Scientist: The target is the C-terminal domain of glutathione S-transferase F14 from Arabidopsis thaliana.

Target sequence: DPKKRAIMSMWMEVDSNQFLPIASTLIKELIINPYQGLATDDTAVQENKEKLSEVLNIYETRLGESPYLAGESFSLADLHHLAPIDYLLNTDEEELKNLIYSRPNVAAWVEKMKMRPAWLKTVVMKNHIVDLMKQRRLPI

Starting minibinder: SAFEELEKLLENKSDPKKIKEVVEKIKKEAEGLDKDKALENDDSEEGYMVAFAFQLAFFAKFFPPF

Structure prediction before any mutation:
Amino acid sequence: DPKKRAIMSMWMEVDSNQFLPIASTLIKELIINPYQGLATDDTAVQENKEKLSEVLNIYETRLGESPYLAGESFSLADLHHLAPIDYLLNTDEEELKNLIYSRPNVAAWVEKMKMRPAWLKTVVMKNHIVDLMKQRRLPI
Amino acid sequence: SAFEELEKLLENKSDPKKIKEVVEKIKKEAEGLDKDKALENDDSEEGYMVAFAFQLAFFAKFFPPF
């Protein structure tokens, strides 16, 4: 369907240019840097929480119009958000959880996507890989 | 399937070299899939391969050797 593909491409662009850079900075500062023994840049964290709030307002409006970003069914546009969201929700940051879950349409979307069987299996497998890395048994 | 093979290797805490080899196989196989079609059934081997490939791609942003 050309119409669905065009909408999907648009939301993948929003992901790439808006959502992902913000989420990536938050993940780097809150998870990756501490894991590597590096300091968290608190200013960058606060700035990107504010940016995330603004971007999520755009998503909340869209997800009030459509069950998924590109329409009635799950697509690549939705899938591209799952890994960053999983990481954000695994921080100890209550404020990040509130940014996502205080928005009912975003919250419903996230919960729907998290429960997909394929995604659940990939999270389990990713967690195994992370555990092996922490034990220094997997050099990837 | 490569996804099932990786699942077994991880459950058995197998040789890291084998795990890395199968991870690379999954990445390569997922590149060849029609991702829209694979996502139509989220309880399919193709769906699992596509979902895992995206998980790995995001993971690799922070752990480049992966």

Colleague: Every structure and effect described here is computed, not measured.

Scientist: What does Pro65→Asp do, in the binder's tail?

Colleague: Computed binding stays about the same. Proline rests against target Ile140, while aspartate finds no steady partner. That contact looks dispensable, though others shift too. The starting design remains the running best.

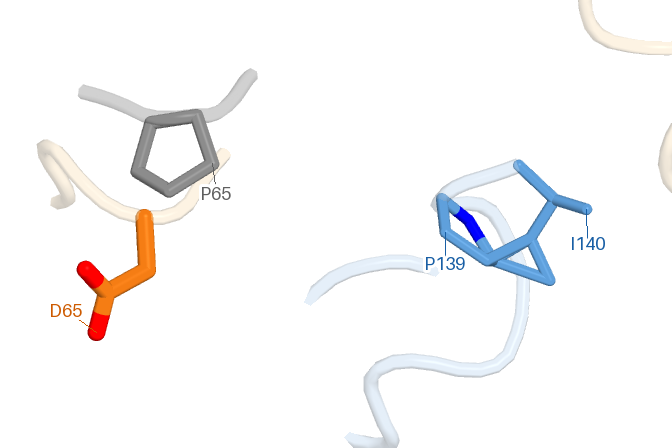
Pro65→Asp near target Pro139 and Ile140, with the old side chain gray, the new one orange and target residues blue. Here and below, any dashes link polar atoms that lie close in one sampled model; a bond that most other predictions lack is treated as absent in the text.

Scientist: And Asp42→His, in the loop before the binder's fourth helix?

Colleague: It is predicted to impair binding, so Asp42 stays. Histidine still touches target Arg116 and Pro117, but loses the salt bridge to Arg116 and the backbone hydrogen bond to Ala118. Those polar links probably help seat the loop.

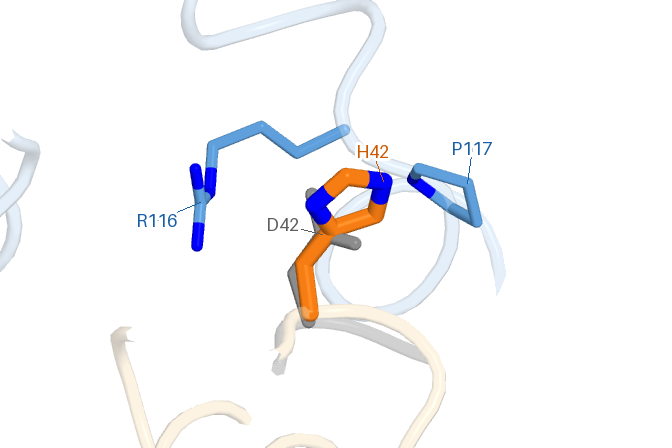
Asp42→His beside target Arg116 and Pro117.

Scientist: What about Glu7→Tyr, in the first helix?

Colleague: Little change is expected, and it is not kept. Tyrosine preserves the contact with target Met125 but gives up the salt bridge to Lys121, suggesting that this charge pair adds little.

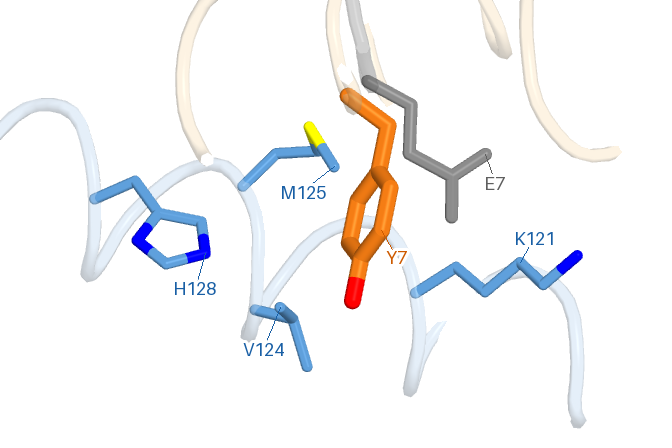
Glu7→Tyr with target Lys121, Val124, Met125 and His128.

Scientist: Suppose that side chain goes altogether, with Glu7→Gly?

Colleague: Computed binding holds level. The salt bridge disappears and glycine only grazes target Met125, while binder Phe3 gains a contact with target Thr122. Position 7 seems tolerant, and the running best is unchanged.

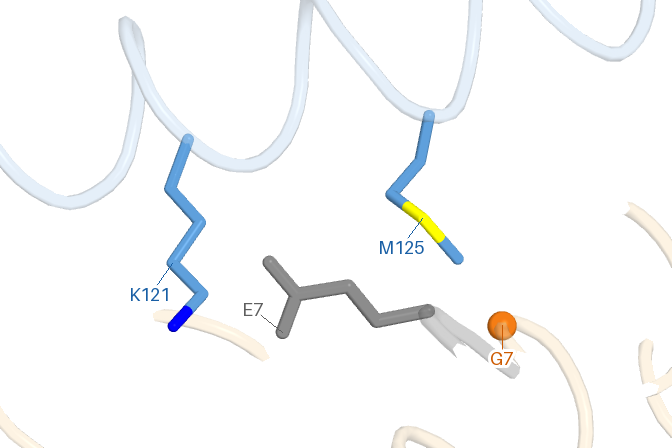
Glu7→Gly near target Lys121 and Met125.

Scientist: How does Lys61→Arg fare, in the fourth helix?

Colleague: It is expected neither to help nor to hurt, so lysine stays. Lysine merely brushes target Ser24, whereas arginine hydrogen-bonds to it and reaches Leu20. The new bond may only replace one made with water.

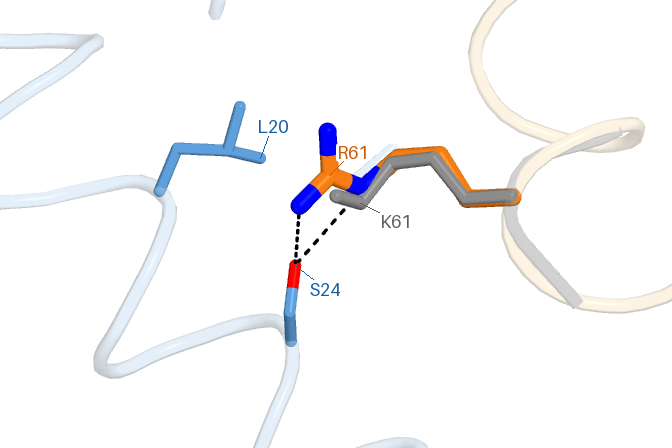
Lys61→Arg beside target Leu20 and Ser24.

Scientist: And Ala2→Ser, near the start of the first helix?

Colleague: Predicted binding is essentially unchanged. Neither residue makes lasting contact with the target, so the added hydroxyl has no evident partner there. Alanine stays.

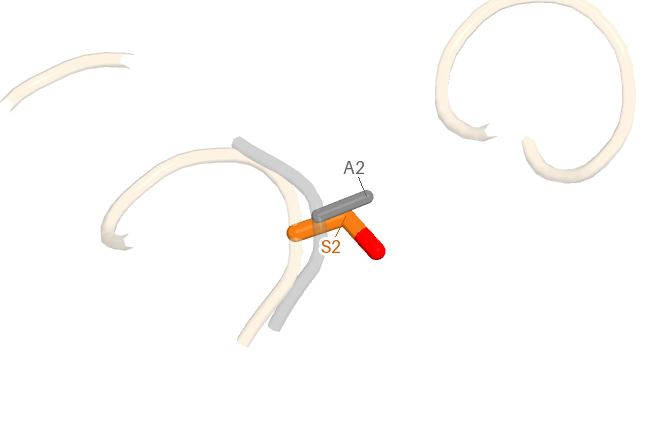
Ala2→Ser, with no target residue close enough to draw.

Scientist: Back at binder position 7, what does Glu7→Phe give?

Colleague: About the same computed binding. The ring lies against target Met125 and His128, and the Lys121 salt bridge is lost. Glutamate stays, but with glycine and both aromatics doing as well, this position appears to have little preference.

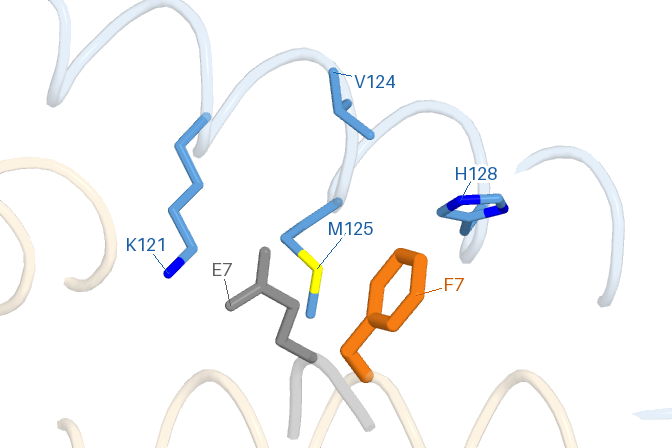
Glu7→Phe with target Lys121, Val124, Met125 and His128.

Scientist: What happens with Asp43→Trp, in the loop before the fourth helix?

Colleague: Computed binding goes down, and the substitution is dropped. Both residues touch target Pro117, so the contacts don't explain it. Perhaps the loop accommodates a bulky ring poorly, or benefits from a negative charge near target Arg116 and Lys121.

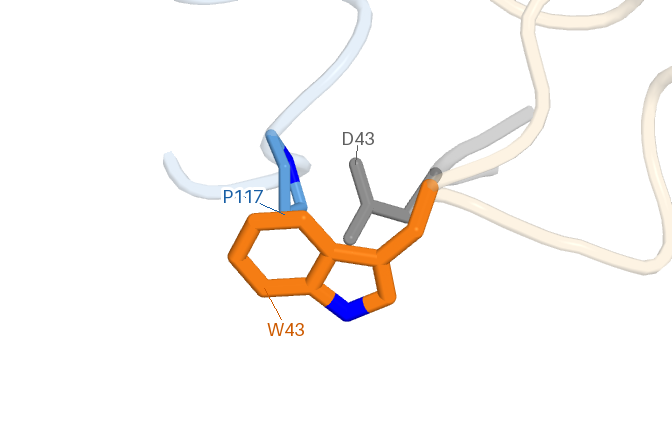
Asp43→Trp beside target Pro117.

Scientist: And Leu6→Ile, in the first helix?

Colleague: No real change is predicted. Either isomer gives target Met125 a hydrophobic neighbour. New contacts elsewhere, including a backbone hydrogen bond between binder Lys13 and target Arg136, bring no net advantage, and leucine stays.

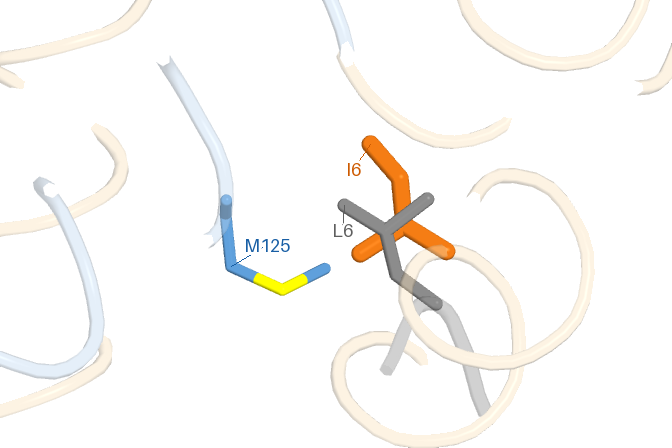
Leu6→Ile beside target Met125.

Scientist: What does Tyr48→Ile do, in the fourth helix?

Colleague: It is predicted to improve binding, and this design becomes the running best. Isoleucine meets target Ala118 and Lys121 just as tyrosine does, so the contacts give no clear reason. A compact aliphatic side chain may fit against that target helix more easily than a long ring.

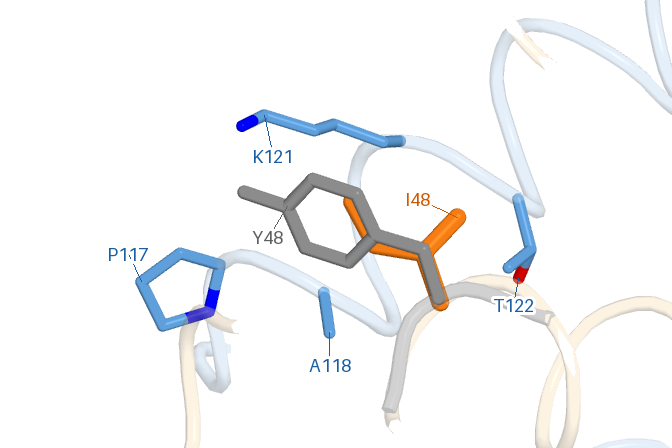
Tyr48→Ile with target Pro117, Ala118, Lys121 and Thr122.

Scientist: With Ile48 in place, how about Phe66→Tyr at the binder's C-terminus?

Colleague: That is expected to hurt, so phenylalanine stays. Its hydrophobic contact with target Ile129 is lost, and tyrosine instead makes a backbone hydrogen bond with Ile140. The hydroxyl may favor a different tail position, where the new bond fails to repay the lost packing.

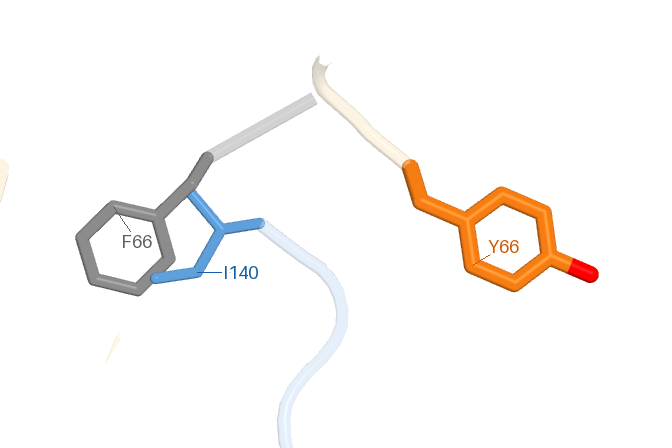
Phe66→Tyr near target Ile140, with the old binder laid onto the new pose.

Scientist: And Asp42→Pro, back in the loop?

Colleague: Computed binding goes down, leaving the running best as it is. Proline still touches target Arg116 but loses Pro117 and the backbone hydrogen bond to Ala118. Binder Asp43 also loses a salt bridge to target Lys121, and binder Gln55 a hydrogen bond to target Thr122. Proline restricts the backbone and has no amide hydrogen to donate. Since histidine also loses the Ala118 bond, that link plausibly matters in both designs.

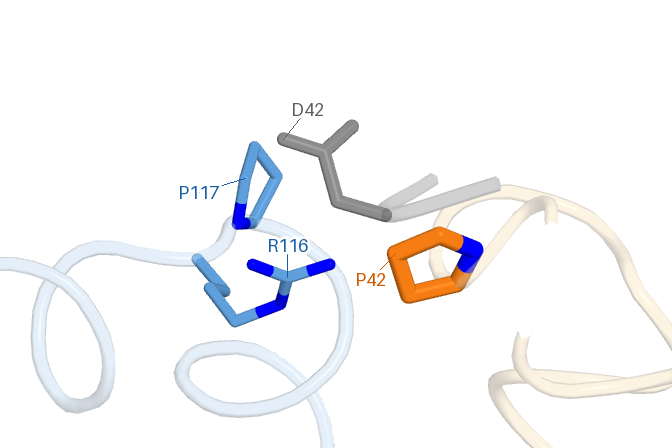
Asp42→Pro beside target Arg116 and Pro117.

Scientist: What about Ala51→Val, in the fourth helix?

Colleague: Computed binding goes up, so Val51 joins Ile48 in the running best. Alanine only skims target Leu79, Trp119 and Thr122, whereas valine nestles against all of them and Ala118. Its extra methyl groups probably fill a largely hydrophobic hollow. Nearby contacts rearrange too: binder Phe3 moves from target Lys121 to Thr122, and binder Phe52 reaches target Lys126.

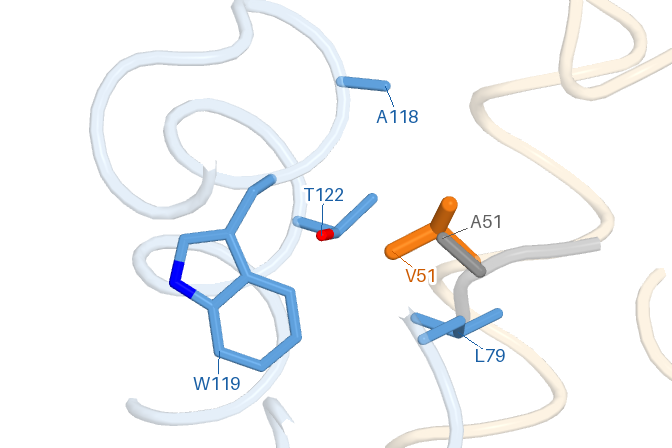
Ala51→Val among target Leu79, Ala118, Trp119 and Thr122.

Scientist: How does Phe66→Tyr fare on this background?

Colleague: This time predicted binding hardly moves, and the substitution is not kept. Phenylalanine now sits against target Tyr35, Met133 and Lys134, while tyrosine just brushes Arg136. Gains elsewhere, such as binder Phe63 meeting target Tyr35, may compensate. The effect seems to depend on how the tail already sits.

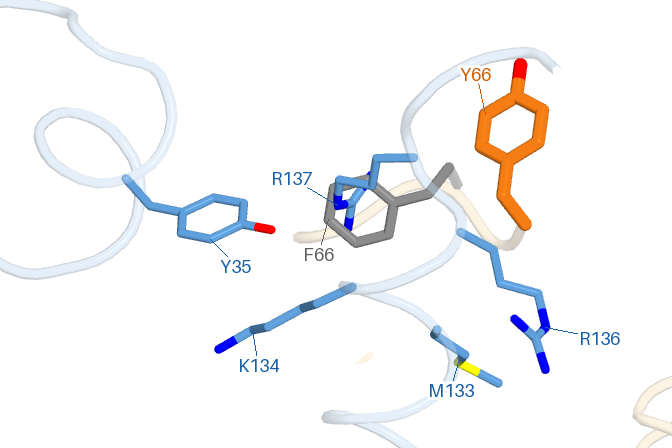
Phe66→Tyr with target Tyr35, Met133, Lys134, Arg136 and Arg137.

Scientist: And Lys13→Gly, in the loop after the first helix?

Colleague: It is expected to make little difference. Neither residue engages the target steadily, which may be why losing the charge is tolerated. Lysine stays.

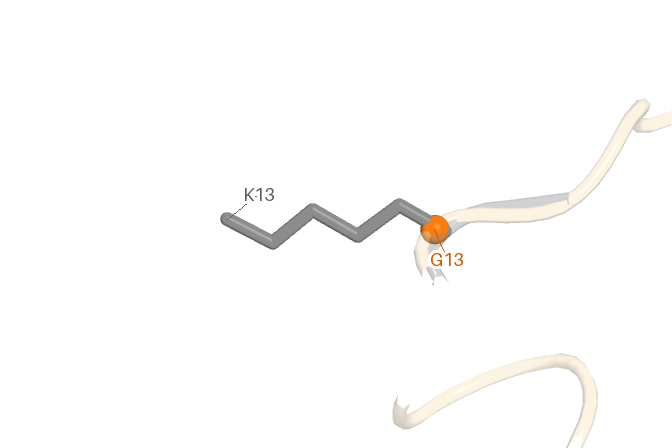
Lys13→Gly, with no target residue near enough to draw.

Scientist: What does Lys61→Arg do alongside Ile48 and Val51?

Colleague: Computed binding is again about level, so it is not adopted. Lysine grazes target Leu20, and arginine makes only glancing contact with Leu20 and Ser24. The position appears peripheral.

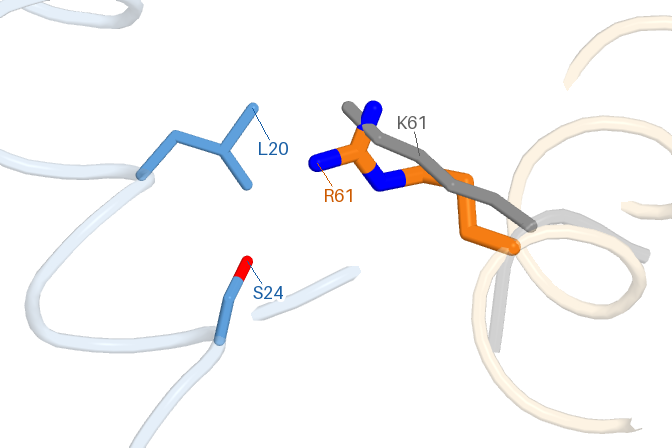
Lys61→Arg near target Leu20 and Ser24.

Scientist: Which design is best overall?

Colleague: The one carrying Tyr48→Ile/Ala51→Val. It is predicted to bind better than the start, and its interface is modelled with confidence.

Final sequence: SAFEELEKLLENKSDPKKIKEVVEKIKKEAEGLDKDKALENDDSEEGIMVVFAFQLAFFAKFFPPF

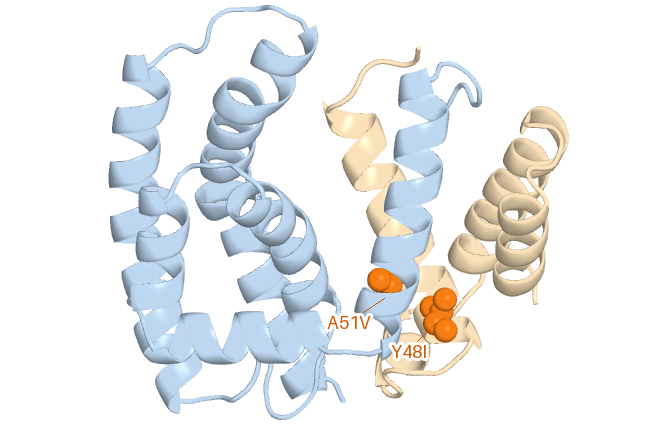
The whole final complex, with the target pale blue, the binder pale orange and the Tyr48→Ile/Ala51→Val side chains as orange spheres.

Scientist: So what does this target want from a binder?

Colleague: The predictions favor a closely fitted hydrophobic face on the fourth helix: isoleucine over tyrosine at 48, against target Ala118, and valine over alanine at 51, amid target Leu79, Trp119 and Thr122. Binder phenylalanines 52, 54, 58, 59, 62 and 63 extend that face, and Gln55 hydrogen-bonds to target Thr122. Binder Leu39 covers target Phe74 and Leu76, while binder Phe3 and Leu10 flank target Met125. These supporting positions are never substituted, so their roles rest on modelled contacts alone.

The predictions also favor aspartates at 42 and 43, which in the final design make a backbone hydrogen bond to target Ala118 and a salt bridge to Lys121, respectively. They argue against histidine or proline at 42 and tryptophan at 43. Phenylalanine is safer at 66, where tyrosine is expected to hurt or do nothing, depending on the background. Binder positions 2, 6, 7, 13, 61 and 65 tolerate the substitutions tried, with no predicted gain.